Mutating a nanobody against a Paracholeplasma DUF952 protein

The target was a DUF952 domain-containing protein from Paracholeplasma, possibly a single domain of it. Its site combined a largely hydrophobic patch with polar and charged loops. All structures and binding outcomes here were computational estimates, and none was measured.

Target sequence: MIIVNMPMALIDEQPLGISLLENNPFIHASTPELFHRVLPKLIDKTDLAIILIDETKLDSVVKYEDKNNNQLFYPHIYGPINRAAIVSIHPFVVKDGQWIPPERIASDFEF

Starting nanobody, numbered sequentially along the chain: QVQLQESGGGLVQAGGSLRLSCAASGTILSGSVMGWYRQAPGKERELVASITSGGIALYADSVKGRFTISRDNAKNTVYLQMNSLKPEDTAVYYCAVTNWSGNINGPSTTYWGQGTQVTVSS

Co-folded model of the target and the binder:
């Protein structure tokens, strides 16, 4: 399972993520194990959605890449996200400066 | 500029229902997101529900199954049907519209209503 954050306004796109690809060759994703590392960049943003993806169902190529040269390999989706690969979509909810994971998947994030 | 006018708040007994409405006017972009937020005394403002122009609705877990958001794009109006209300739902409810320019690196602007009080008595 991999995780994509995007503005809520974009979740209607067909295929999903077309606008994200206009200025970048791939869509940034994370894993449950790495998600805590991206949280500081997200905490101050509003109107974000969290999209859970079964990468085995993606039509687009996924590459695990270390773009920051810190030996952390993040999934990068080279193309749009087909709807069949989407497991679920949730709002990104922050309370008291802390991310509140969706109840049904909270155990998947070991923080 | 977007102007927002909320209505439908009030006092209700626990287990009751209310329907909130918010009419938006001004420049509403085709990719706009409309939503409802709430703020209880001494708490931060929190998302309740939001809905895309294409009708995809997202809910906070605390209201899922009890609240229903909907929108009428022709009237630029968003609704919140609140059922099975609990004292914990007591808050000022704010309508919001977020206009997104379509450029992921560009700004988005969120416009807020003045708020409508919802009070749920036990």
């Amino acid at each position: 399972m991999i995780i994509v954050n995007m503005p809520m306004a974009l979740i209607d796109e067909q295929p999903l993520g077309i606008s994200l690809l206009e200025n970048n060759p791939f869509i940034h994703a994370s894993t449950p194990e790495l998600f805590h590392r991206v949280l500081p960049k997200l905490i101050d943003k509003t109107d974000l959605a969290i999209i859970l993806i079964d990468e085995t169902k993606l039509d687009s190529v996924v590459k695990y890449e270390d773009k920051n040269n810190n030996q952390l390999f993040y999934p990068h989706i080279y193309g749009p996200i087909n709807r069949a690969a989407i497991v679920s979509i949730h709002p990104f909810v922050v309370k008291d400066g802390q991310w509140i994971p969706p109840e049904r998947i909270a155990s998947d994030f070991e923080f | 500029q977007v102007q927002l006018q909320e209505s439908g708040g009030g006092l209700v007994q626990a287990g009751g229902s209310l329907r909130l409405s918010c009419a938006a006017s001004g420049t509403i972009l085709s990719g706009s997101v409309m939503g409802w937020y709430r703020q209880a005394p001494g708490k931060e403002r929190e998302l309740v529900a939001s809905i895309t122009s294409g009708g995809i609705a997202l809910y906070a877990d605390s209201v899922k199954g009890r609240f229903t958001i909907s929108r009428d794009n022709a009237k630029n109006t968003v609704y919140l049907q609140m059922n099975s209300l609990k004292p914990e739902d007591t808050a000022v409810y704010y309508c919001a519209v977020t206009n997104w320019s379509g450029n992921i690196n560009g700004p988005s602007t969120t416009y807020w209503g003045q708020g409508t009080q919802v009070t749920v008595s036990s």

In the starting model, the nanobody's Leu58, in CDR2, lay against target Met8, Ile11, Ile89 and Pro91, while its Thr52 and Gly54 hydrogen-bonded to target Asp12. In CDR3, Thr98 hydrogen-bonded to target Asp47, and Trp100 rested on target Pro7 and Ala9. Each round mutated the best design so far, called the template, and was compared with it.

Round 1 introduced G54W and G55A in CDR2, which were expected to hurt binding badly. The Gly54 backbone had bonded to target Asp12, which Gly55 only grazed, and the variant had no reliable pose. Replacing two adjacent glycines may have strained the loop.

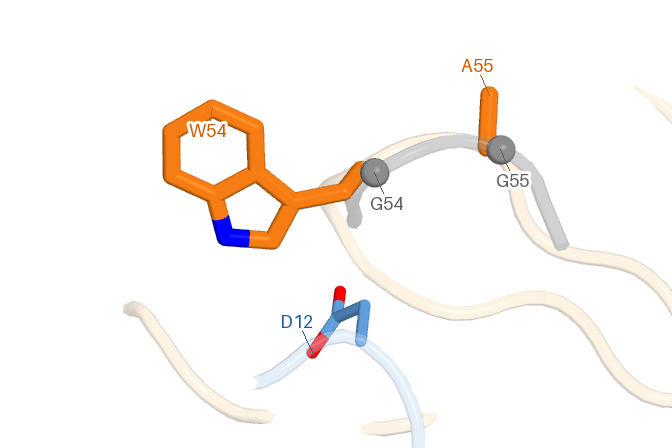
G54W and G55A beside target Asp12, with old side chains in gray, new ones in orange and target residues in blue. Dashes in these pictures mark polar contacts in a single prediction; the text follows the consensus of the predictions, so the two can differ.

Round 2 combined V33F, G54K and L58K, giving what was expected to be a far weaker binder. CDR1's Val33 had rested on target Met8 and Ala9, and no convincing complex remained. A charge on the hydrophobic patch under Leu58 was a plausible cause, though either companion could have contributed.

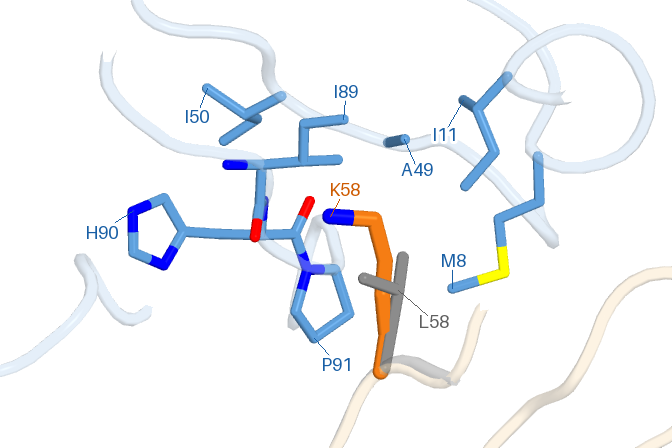
L58K with target Met8, Ile11, Ile89 and Pro91.

In round 3, I56F and I104T were expected to weaken binding sharply. Ile56, in CDR2, had fitted against target Ile11 and Asp12, whereas Ile104, in CDR3, had no consistent contact. The variant could not be placed reliably, perhaps because a rigid ring fitted poorly at position 56.

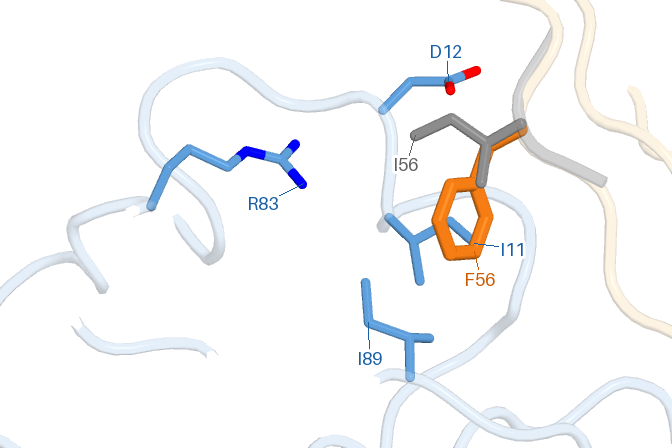
I56F with target Ile11, Asp12, Arg83 and Ile89.

Round 4 tried N103S and I104A in CDR3, and the pair was expected to hurt greatly. Neither original residue had touched the target consistently, so the contacts did not explain why the pose became uncertain.

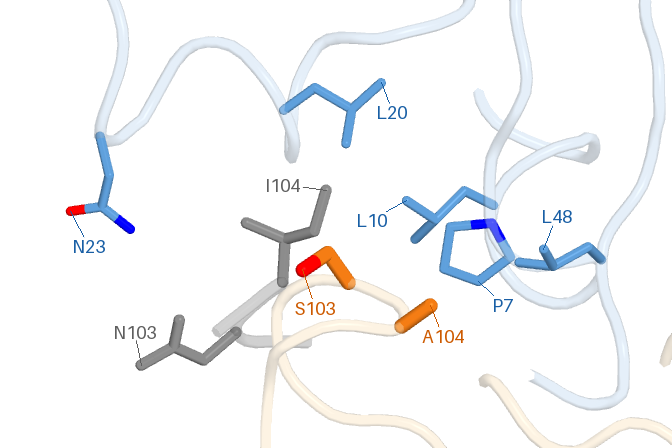
N103S and I104A with target Pro7, Leu10 and Leu20.

Round 5 paired L58R with N105S and was expected to yield a much weaker binder. Asn105, in CDR3, had no lasting contact, so suspicion fell on the charged arginine replacing leucine over the target's hydrophobic patch. No dependable pose emerged to confirm this.

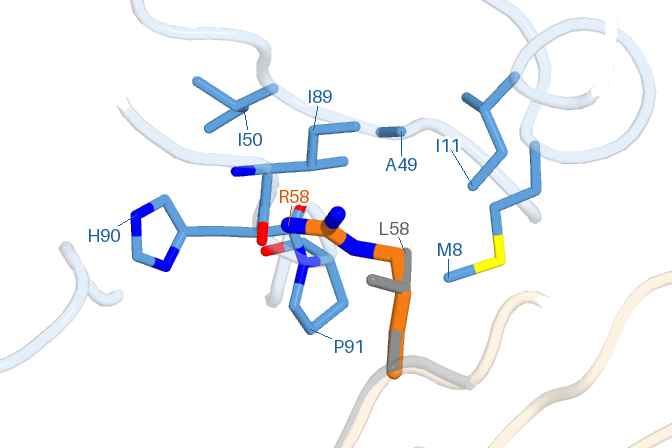
L58R with target Met8, Ile11, Ile89 and Pro91.

I56R and G102S, in round 6, were expected to do serious harm. CDR3's Gly102 had only brushed target Ser19, and the new binding geometry was unresolved. Arginine might have suited target Asp12 in charge, but was probably a poor substitute for isoleucine against target Ile11.

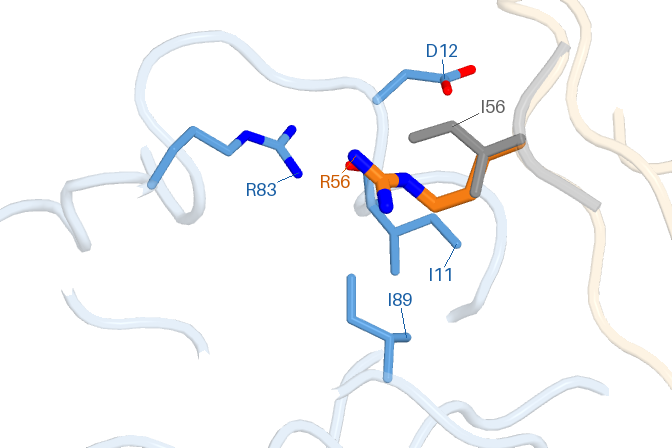
I56R with target Ile11, Asp12, Arg83 and Ile89.

Round 7 made Y59F and I104F, which were expected to leave binding about the same. CDR2 position 59 skimmed target Pro91 with either ring, while Phe104 newly reached target Pro7 and Leu20. That extra hydrophobic contact brought no net advantage, and the template stayed.

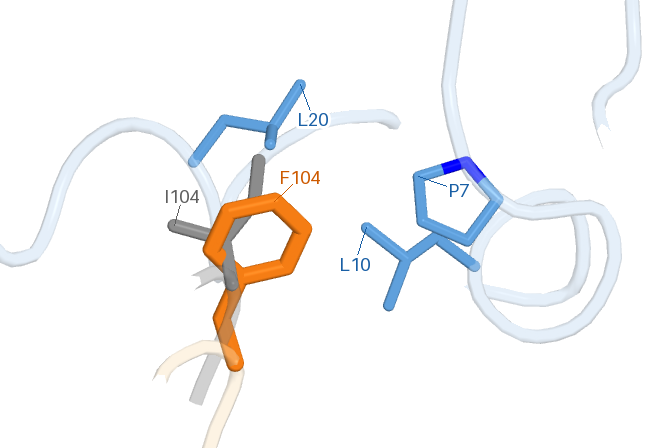
I104F with target Pro7, Leu10 and Leu20.

Round 8 tested L58G with N105S, and the result was expected to be a far weaker binder, with no trustworthy pose. Glycine removed the side chain that had bridged the target's hydrophobic patch, a likely cost, although N105S was never tested alone.

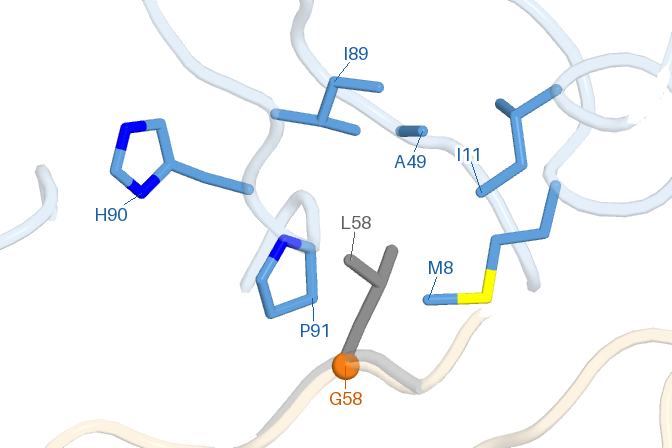
L58G with target Met8, Ile11, Ile89 and Pro91.

In round 9, V33L and T52H were expected to hurt severely. Val33 had sat against target Met8 and Ala9, and Thr52 had touched target Ile11 while bonding to Asp12. Both replacements were larger, so crowding might explain the lack of a settled complex.

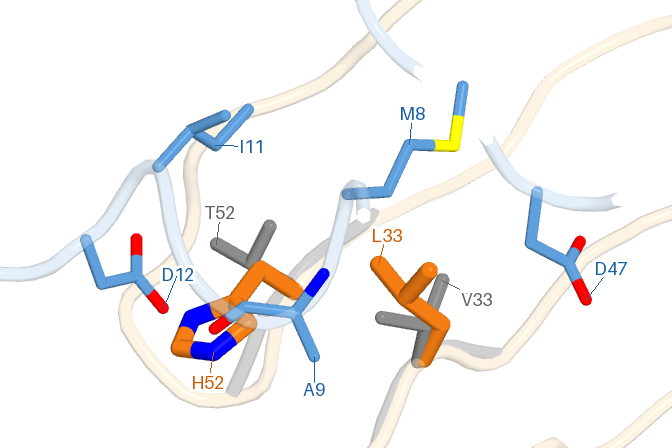
V33L and T52H with target Met8, Ala9, Ile11 and Asp12.

Round 10 brought L58I and Y59H, expected to weaken binding greatly. The variant had no credible pose. Isoleucine kept the hydrophobicity of Leu58 but branched closer to the backbone, suggesting that shape mattered on the target's patch, unless histidine beside target Pro91 was responsible.

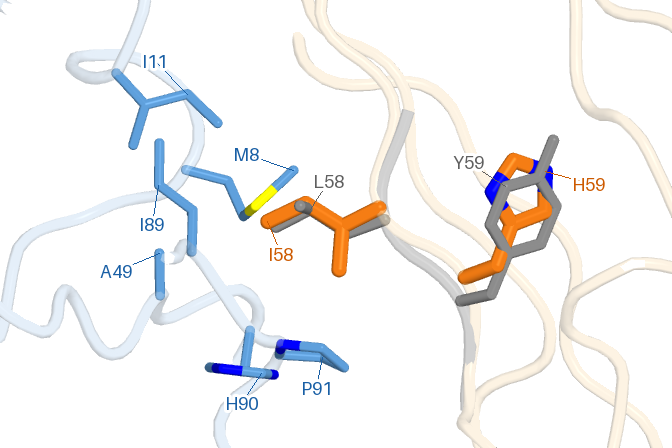
L58I and Y59H with target Met8, Ile11, Ile89 and Pro91.

Round 11 introduced G31K and T98V, which were expected to help. In CDR1, Gly31 had hardly reached target Ala9, whereas Lys31 lay against target Leu10 and formed a salt bridge with Glu13. The nanobody's Trp100 also gained contact with target Leu10. These gains apparently outweighed the hydrogen bond to target Asp47 lost at position 98, and the variant became the template.

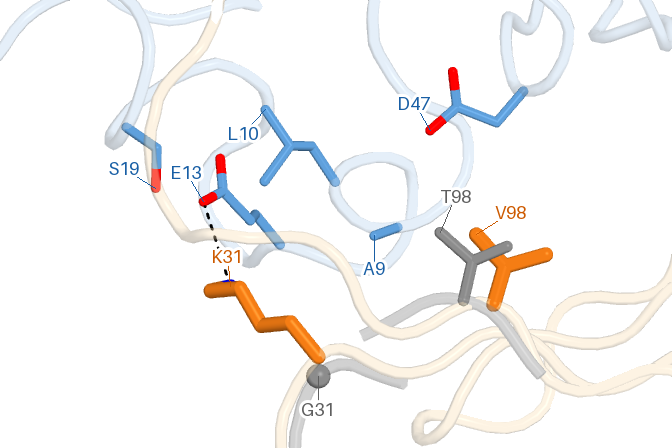
G31K and T98V with target Leu10, Glu13 and Asp47.

In round 12, V98A and I104L were expected to make little difference. Ala98 settled against target Asp47, and Leu104 added target Pro7 to the Leu20 contact that Ile104 made in this template. Framework Tyr37 gained a bond to the backbone of target Thr46, but Val33 and Trp100 lost target Ala9. The changes seemed to cancel, and neither mutation was kept.

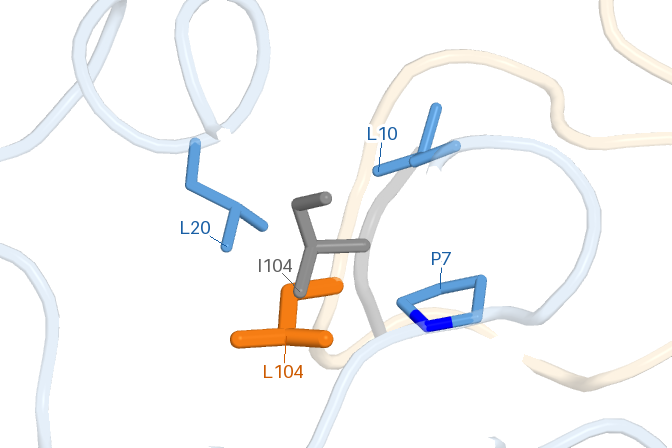
I104L with target Pro7, Leu10 and Leu20.

Round 13 combined G54H, L58F and N105D, and was expected to produce a much weaker binder. Gly54 had bonded to target Asp12, and Asn105 had grazed target Lys45. Phenylalanine may have been too bulky for the leucine's place on the hydrophobic patch, but without a reliable pose the three effects were inseparable.

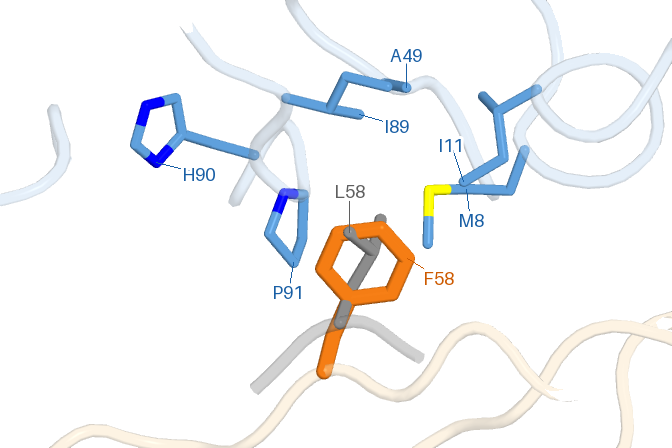
L58F with target Met8, Ile11, Ile89 and Pro91.

S50L, T52I and S108D, in round 14, were expected to hurt badly, and left no well-defined complex. CDR2's Ser50 had lightly touched target Met8. Isoleucine removed the Thr52 hydroxyl that bonded to target Asp12, while in CDR3 aspartate replaced a serine bonded to target Asp47, probably introducing charge repulsion.

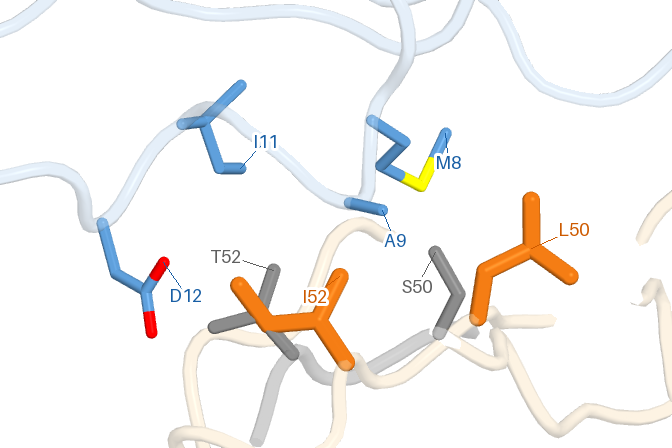
S50L and T52I with target Met8, Ala9, Ile11 and Asp12.

Round 15 made V98L and S108T, a variant expected to be a stronger binder. Leu98 rested against target Asp47, which valine had scarcely reached, and Thr108 kept the hydrogen bond to that aspartate while also pressing against it. A closer fit there probably helped, and both mutations entered the template.

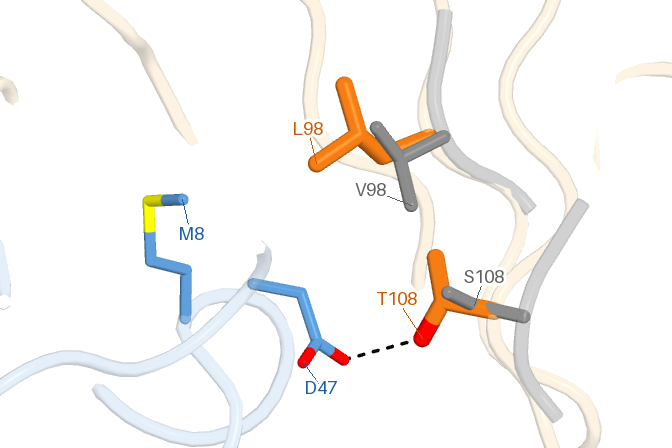
V98L and S108T with target Met8 and Asp47.

In round 16, S53T, L58V and I104L were expected to weaken binding sharply, with no dependable pose. CDR2's Ser53 had only skimmed target Asp12, and Leu104 had been tolerated in round 12. The likeliest explanation was that valine was too short to span the target's hydrophobic patch.

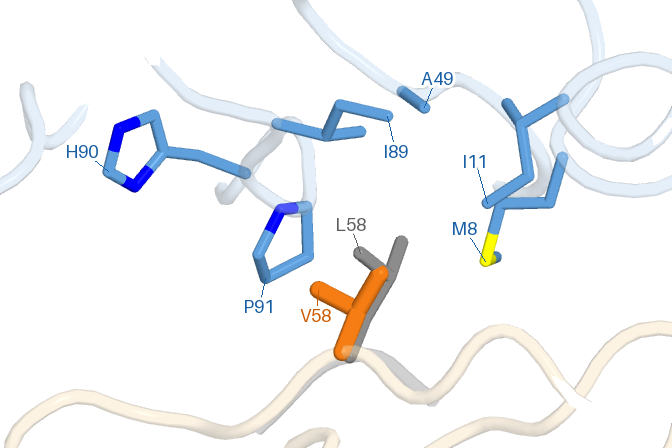
L58V with target Met8, Ile11, Ile89 and Pro91.

Round 17 introduced G54R, N99Q and T108S, which together were expected to help. Arg54 retained the backbone bond to target Asp12, lay along Asp12 and Gln14, and hydrogen-bonded to Gln14, so this position could accept a large side chain. CDR3 position 99 made no consistent contact before or after. The restored Ser108 kept its hold on target Asp47 and added a backbone bond. Elsewhere, the Ser53 backbone bonded to target Asp12, and Trp100 traded target Ala9 for Ser19. The arginine plausibly contributed but was not isolated, and all three mutations were kept.

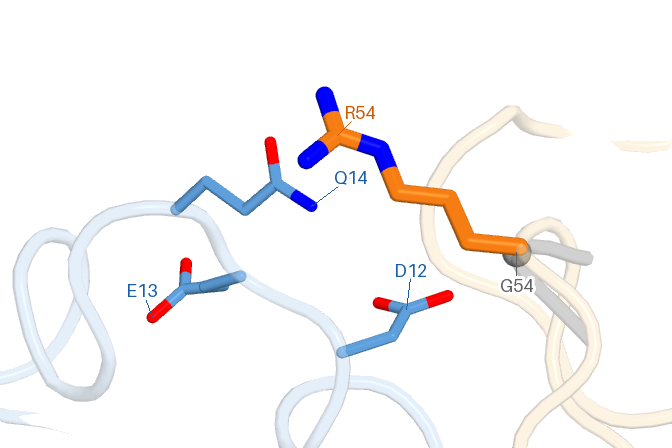
G54R with target Asp12, Glu13 and Gln14.

The round 17 design was the best overall and was expected to be a far stronger binder than the starting nanobody. It carried G31K, G54R, T98L and N99Q. In its confidently predicted interface, Lys31 still touched target Leu10, but hydrogen-bonded to target Ser19 instead of pairing with Glu13.

Final nanobody: QVQLQESGGGLVQAGGSLRLSCAASGTILSKSVMGWYRQAPGKERELVASITSRGIALYADSVKGRFTISRDNAKNTVYLQMNSLKPEDTAVYYCAVLQWSGNINGPSTTYWGQGTQVTVSS

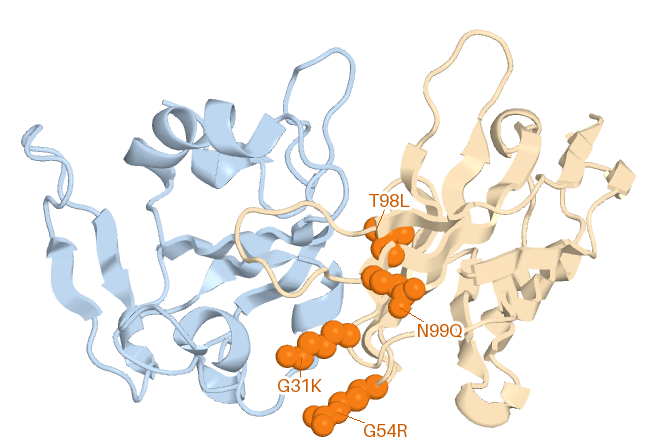
The whole final complex, with the target in pale blue, the nanobody in pale orange and side chains that differ from the start as orange spheres.

For this target, the predictions favored compact aliphatic side chains over the patch formed by Met8, Ala9, Ile11, Ile89 and Pro91, supplied by the nanobody's Val33, Ile56 and especially Leu58. Around that patch they favored long, positively charged residues at nanobody positions 31 and 54, and hydroxyl groups at 52 and 108 to bond with target Asp12 and Asp47. Leu98 supplied further contact with target Asp47, Trp100 covered target Pro7, Leu10 and Ser19, and position 104 accepted several sizeable hydrophobic residues beside target Leu20.

The predictions disfavored replacing Leu58, whether with charged, smaller, aromatic or differently branched residues. They also argued against bulkier residues at nanobody positions 33, 52 and 56, small ones at 104, and an acid facing target Asp47. Because every mutation came with companions, these preferences remained inferences, best supported by the repeated pattern at position 58.